Scientist: One glutamate on this target draws more of the binder's side chains than any other residue: a lysine, an arginine, a histidine and two phenylalanines all reach it. What is it part of?

Colleague: The target is ComEA from Pseudomonadaceae, a competence protein that binds DNA during natural transformation. The binder is an antibody Fv. Everything we discuss, structures and outcomes alike, is computed; none of it has been measured.

Scientist: Here are the sequences, numbered sequentially along each chain.

Target: MTRHFFHIVALTFLFCFSLATHAEPPNTATTAPVASEHAGMIDLNSADADTLARELSGIGASKAQAIVDYRDAHGPFVSVDELLEVQGIGSSILERNEKRLTVKP

Starting binder: VH: QVQLVQSGAEVKKPGASVKVSCKASGYDFTKYFIHWVRQAPGQGLEWIGKILPGIDRTHFNQKFEDRATLTVDRSTSTVYMELSSLRSEDTAVYYCAKSHLGTLFYWGQGTTVTVSS VL: DIQMTQSPSSLSASVGDRVTITCRTSGNIDGDLAWYQQKPGKAPKLLIYNADKLKDAVPSRFSGSGSGTDYTLTISSLQPEDFATYYCQHDHNFPYTFGGGTKVEIK

So that glutamate is E85. I'll write binder residues with VH or VL in front; bare names are the target's. Each variant is compared with the running best, which for now is the starting design. First, VH L101N + VL D32T + VL D91S. VH L101 lies against L94 and E98 and makes a backbone H-bond to D81. VL D32 touches G90 and H-bonds to S91 and S92, and VL D91 H-bonds to S91. Is it true, as some would think, that this variant binds more poorly?

Colleague: Yes, far more poorly, by prediction. The model finds no dependable placement for any of the three new residues. Losing a greasy side chain and two acids that H-bond to serines may be too much at once, but the trio can't be split.

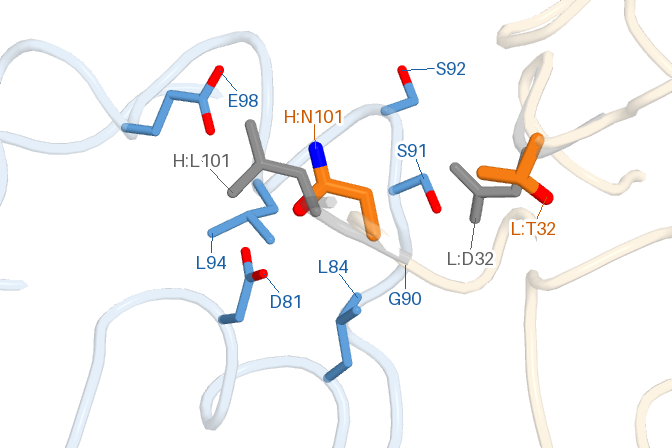
VH L101N and VL D32T near D81, L94, S91 and S92, with the old side chains gray, the new ones orange and the target's residues blue. The close-ups each come from a single predicted structure, whose polar contacts are dashed; the text goes by what most predictions agree on, which may be fewer bonds.

Scientist: Next, VH H59F + VH G102I + VL N50D. VH H59 H-bonds to E85, VH G102 only grazes D81, L84 and S91, and VL N50 H-bonds to S91 and rests on S91 and E95. Rank it against the running best.

Colleague: The running best is predicted to bind far more strongly. Again the new residues have no reliable pose. One likely contributor is VL N50D, which puts a negative charge near E95, though the others may matter as much.

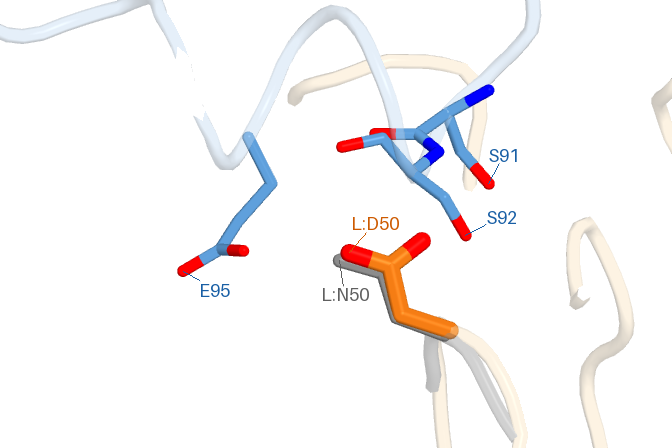
VL N50D, laid onto the earlier design's pose, near S91, S92 and E95.

Scientist: What would you expect from VL K53R + VL H92L? VL K53 lies along E95, and VL H92 has only slight contact with I89.

Colleague: Expect roughly unchanged binding, so the running best stays. In the model VL R53 adds a salt bridge with E95, VL L92 reaches G88, and VL N50 gains an H-bond to E95. The contacts don't explain why these extras bring no predicted gain.

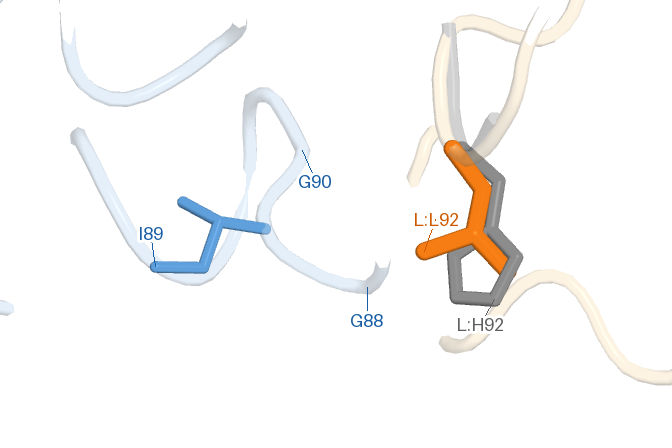
VL H92L near G88, I89 and G90.

Scientist: Would VH L101M alone hurt? That leucine covers L94 and E98 and has the backbone H-bond to D81.

Colleague: Likely no real effect, according to the predictions, and the running best is kept. VH M101 repeats all those contacts, though VL N50 no longer rests on E95. Methionine is also greasy and similar in size, which probably explains the tie.

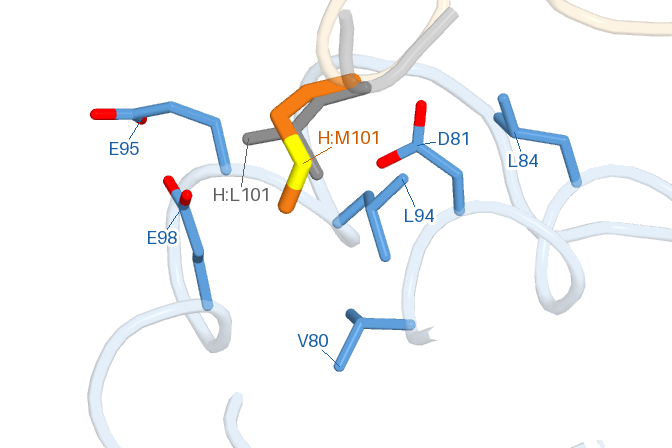
VH L101M near D81, L94 and E98.

Scientist: Now VH T103G + VL N50Y. VH T103 just grazes S91; VL N50 has its H-bond to S91 and its contact with E95. Is binding enhanced?

Colleague: No, it is predicted to be diminished. VL Y50 still covers S91 and E95 but without the H-bond, VH G103 touches nothing steadily, and VL K53 leaves E95. The lost H-bond may be part of it, but the two mutations aren't separated.

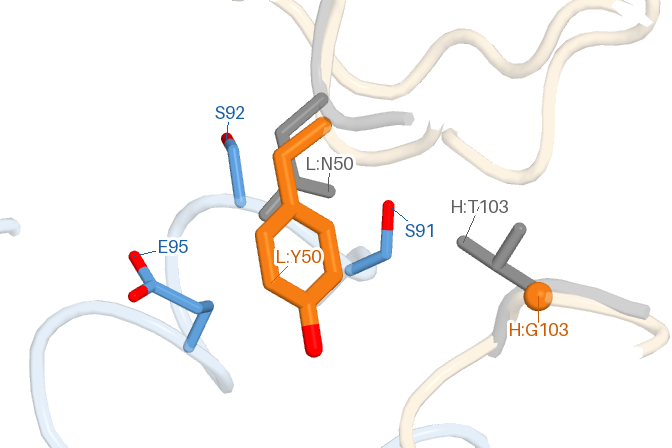
VL N50Y and VH T103G near S91, S92 and E95.

Scientist: VL F94Y, then. The phenylalanine sits against E85. Does the variant retain, exceed or fall short of the running best?

Colleague: It falls short, in the predictions. VL Y94 H-bonds to E85 and VH L101 gains contact with E95, while VL D91 loses its H-bond to the backbone of S91. The added hydroxyl may suit this spot less than a plain greasy ring, but the contacts alone don't settle it.

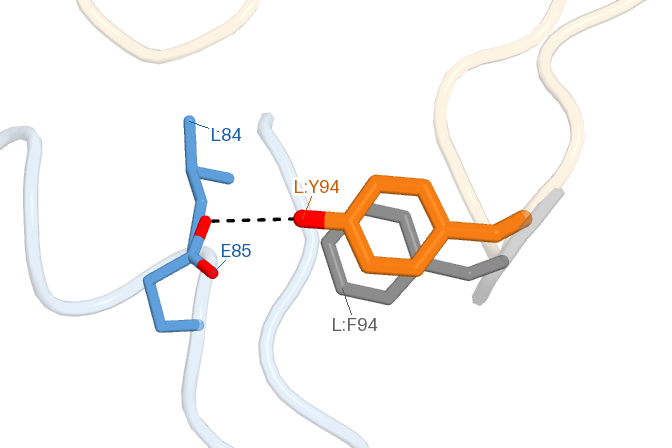
VL F94Y near L84 and E85.

Scientist: VL D91Q is another single mutation. VL D91 H-bonds to S91, both backbone and side chain. Would losing that acid weaken binding?

Colleague: No, the variant is predicted to bind more strongly, and it becomes the running best. VL Q91 keeps a backbone-to-backbone H-bond with S91. Elsewhere, VH H100 now H-bonds to E98, VH L101 reaches E95, and VL N50 swaps E95 for S92. My inference is charge: a neutral side chain avoids putting an acid near a glutamate-rich surface.

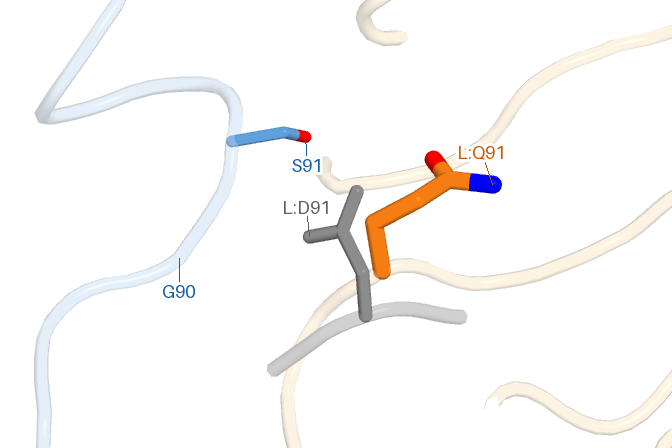
VL D91Q near G90 and S91.

Scientist: On that background, rank VH H100K + VH L101K + VL F94L. VH H100 has its H-bond to E98, VH L101 covers D81, L94, E95 and E98, and VL F94 sits on E85.

Colleague: The running best is predicted to be stronger. VH K101 forms a salt bridge with E98 but loses L94 and the backbone H-bond to D81. VH K100 has only slight contact with D81, and VL L94 has none that lasts. Perhaps one salt bridge doesn't repay the lost greasy contact, though three mutations changed together.

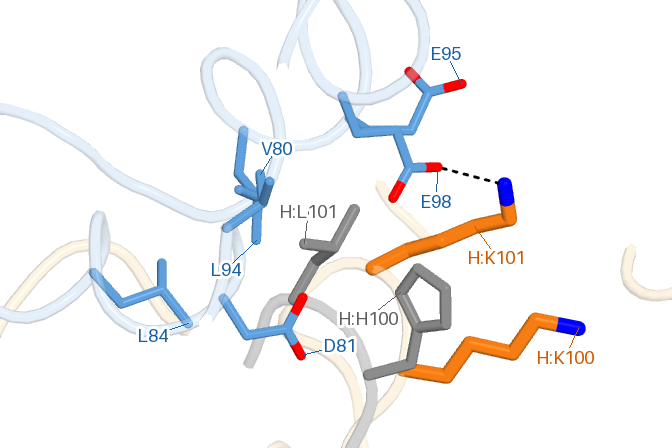
VH L101K and VH H100K near D81, L94, E95 and E98.

Scientist: What would you expect of VH Y32W + VH G102Q + VL L33I? VH Y32 rests on D81, VH G102 grazes D81 and L84, and VL L33 has no steady contact.

Colleague: Expect weaker binding, so the running best stays. VH W32 still covers D81 and VH Q102 now lies on L84, but VH L101 loses E98 and VL N50 loses S92. A bulkier side chain replacing glycine may disturb its neighbours; no single mutation can be blamed.

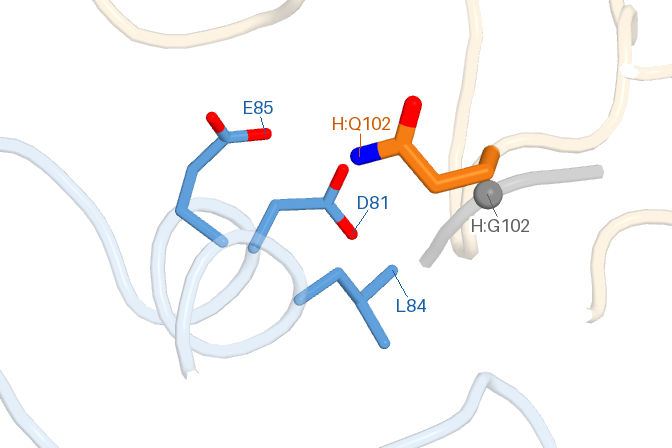
VH G102Q near D81, L84 and E85.

Scientist: Would VH R57T hurt? That arginine H-bonds to Y70 and lies over H74 and E85.

Colleague: Probably not: binding is predicted to be about the same, and the running best is unchanged. VH T57 keeps only E85. The contacts would suggest a loss, so perhaps the arginine's extra reach counts for little here.

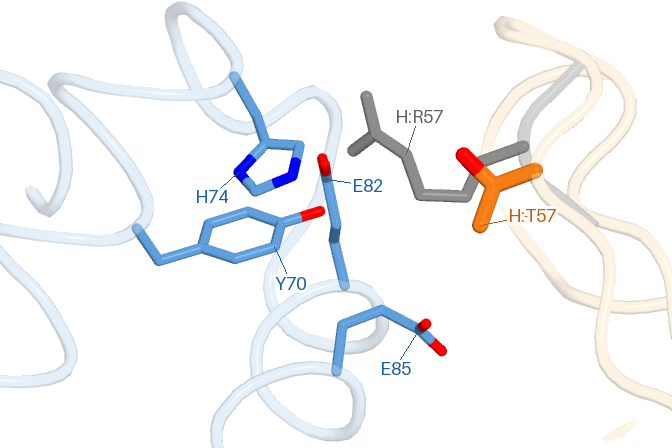
VH R57T near Y70, H74 and E85.

Scientist: Is binding enhanced by VH K50R + VL N50Y? VH K50 has a salt bridge with E85; VL N50 H-bonds to S91 and touches S92.

Colleague: No, the prediction is weaker binding. VH R50 keeps the salt bridge, as its like charge would allow. VL Y50 lies on S91 and E95 without the H-bond, and VL Q91 loses its backbone link to S91. The tyrosine may again be the poorer fit, but it has never been tried alone.

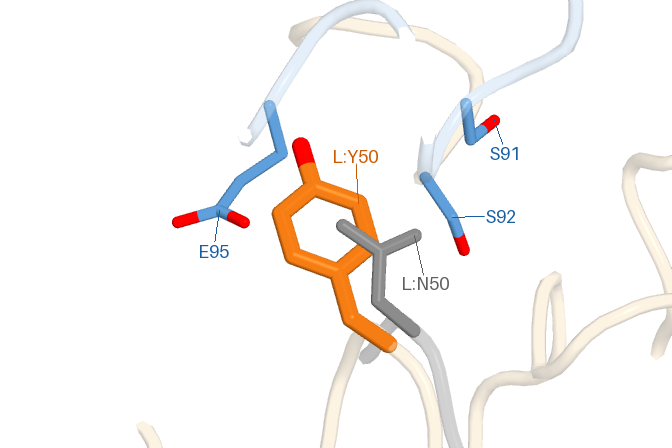
VL N50Y near S91, S92 and E95.

Scientist: Does VH K31L + VH L101Y retain the running best's binding? VH K31 makes a backbone H-bond to S79 and rests on it; VH L101 has its D81 H-bond and its greasy contacts.

Colleague: It retains it, by prediction, without replacing it. VH L31 does just what the lysine did. VH Y101 gives up D81 but still covers L94, E95 and E98, and H-bonds to E98. That new bond may offset the lost one.

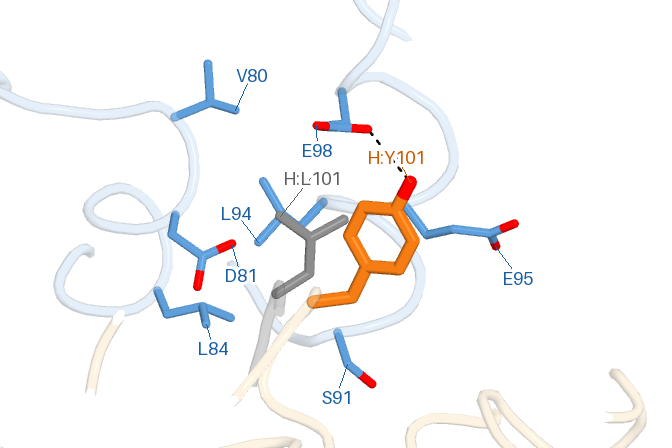
VH L101Y near D81, L94, E95 and E98.

Scientist: Some would say VH L52R + VL Y49H binds more poorly. VH L52 covers V78 and E82; VL Y49 only brushes E95. Are they right?

Colleague: They are, according to the model. VH R52 barely meets V78 and forms no salt bridge with E82, while VH H100 loses its H-bond to E98. VL H49 changes little in contact. A charged side chain probably suits the V78 side poorly, though the pair isn't separated.

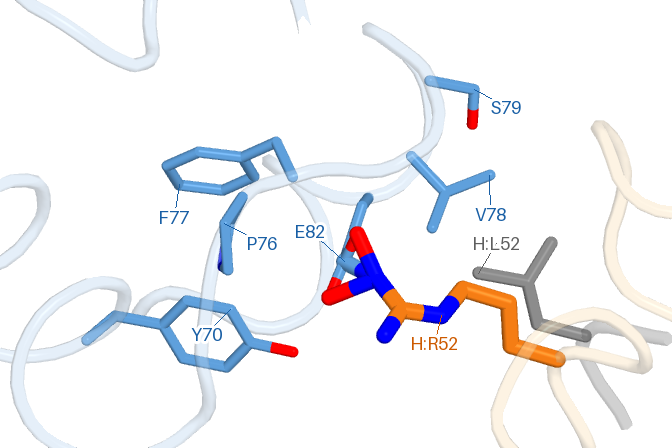
VH L52R near V78, S79 and E82.

Scientist: Rank VH L52I + VH H100K + VH L101I. The leucines cover V78 and E82 in one case, and D81, L94, E95 and E98 in the other; VH H100 H-bonds to E98.

Colleague: The variant is predicted to be stronger and becomes the running best. VH I52 keeps E82 but leaves V78. VH I101 keeps the D81 backbone H-bond, L94 and E95. VH K100 only skims D81. VH F33 gains E82 and L84. Both isoleucines keep the surface greasy, which may help, but credit can't be divided among the three.

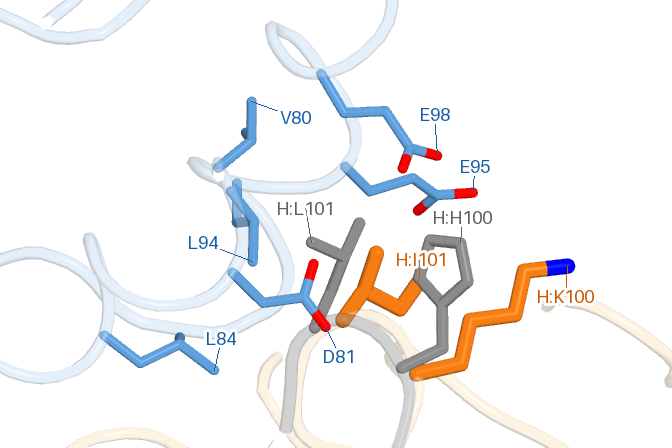
VH L101I and VH H100K near D81, L94, E95 and E98.

Scientist: Building on that, what would you expect from VH G54Q + VH T103I? Neither old residue has a steady contact.

Colleague: Expect stronger binding; this is the new running best. VH Q54 now rests on V78, VH I103 on S91, and VH I52 reaches E85. VH K31 loses its side-chain contact with S79, and VH F33 leaves E85. Larger side chains probably fill space left open before, with the shares unknown.

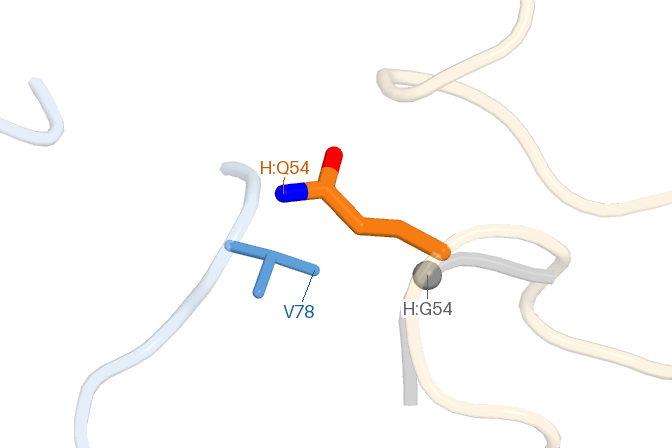
VH G54Q near V78.

Scientist: Would VH T30M + VH I103L + VL D32W hurt? VH T30 skims V78, VH I103 sits on S91, and VL D32 touches G90 and H-bonds to S92.

Colleague: Yes, it is predicted to hurt badly, and the model places the binder differently. VL W32 lies against G75 and P76, VH L103 merely grazes H74, and VH M30 touches nothing steadily. A large aromatic can't replace the acid's H-bonds to S92, which may contribute, but the three came together.

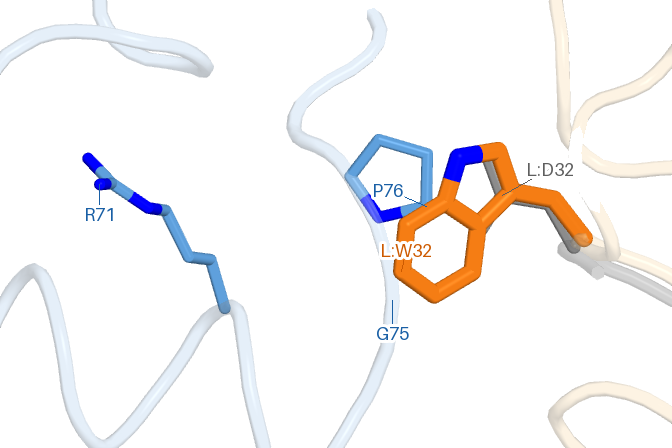
VL D32W near R71, G75 and P76, with the old binder laid onto the new pose.

Scientist: Is binding enhanced by VL F94D alone? The phenylalanine now lies on L84.

Colleague: No, it is greatly diminished in the predictions, and the running best stands. VL D94 sits close to E85 with the same charge, and VH R57 loses its contact with E85. Repulsion, plus the lost greasy contact with L84, is the likely reason.

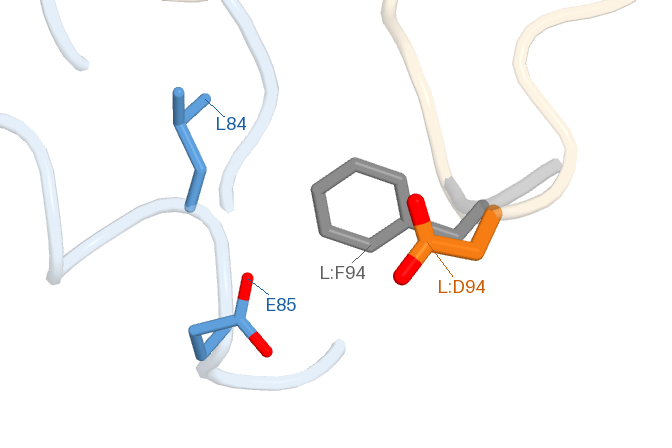
VL F94D near L84 and E85.

Scientist: Which design is best overall, then?

Colleague: The one carrying VH L52I + VH G54Q + VH H100K + VH L101I + VH T103I + VL D91Q. It is predicted to bind far more strongly than the starting design.

Final binder: VH: QVQLVQSGAEVKKPGASVKVSCKASGYDFTKYFIHWVRQAPGQGLEWIGKIIPQIDRTHFNQKFEDRATLTVDRSTSTVYMELSSLRSEDTAVYYCAKSKIGILFYWGQGTTVTVSS VL: DIQMTQSPSSLSASVGDRVTITCRTSGNIDGDLAWYQQKPGKAPKLLIYNADKLKDAVPSRFSGSGSGTDYTLTISSLQPEDFATYYCQHQHNFPYTFGGGTKVEIK

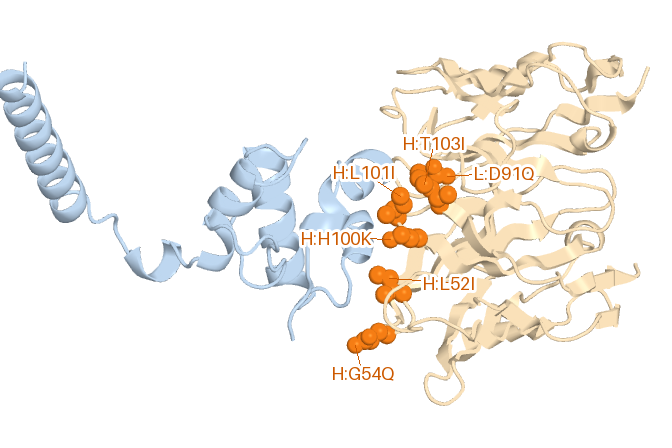
The whole final complex, target pale blue and binder pale orange, with the side chains that differ from the start as orange spheres.

Scientist: So what does this target want from a binder?

Colleague: The predictions favor a basic residue at VH 50 to pair with E85, with VH H59 H-bonding beside it. They favor greasy side chains at VH 52 and VH 101, facing E82 and L94. Isoleucine appears at both in the best design, while methionine or tyrosine at VH 101 roughly holds even. VH 57 is forgiving.

Scientist: And on the light chain?

Colleague: Keep phenylalanine at VL 94: tyrosine and aspartate each did worse alone, and leucine did worse in company. Prefer neutral glutamine to aspartate at VL 91. Keep asparagine at VL 50 and aspartate at VL 32 for their H-bonds around S91 and S92, although their replacements were only tried alongside other mutations.

Scientist: What should be avoided?

Colleague: Above all, an acid facing E85, and probably one near E95. VL D32 shows that an acid can still suit the serines. Be wary of charge at VH 52 and of bulk at VH G102, though both warnings come from combined mutations. And don't count contacts as proof: several variants gained some without any predicted benefit.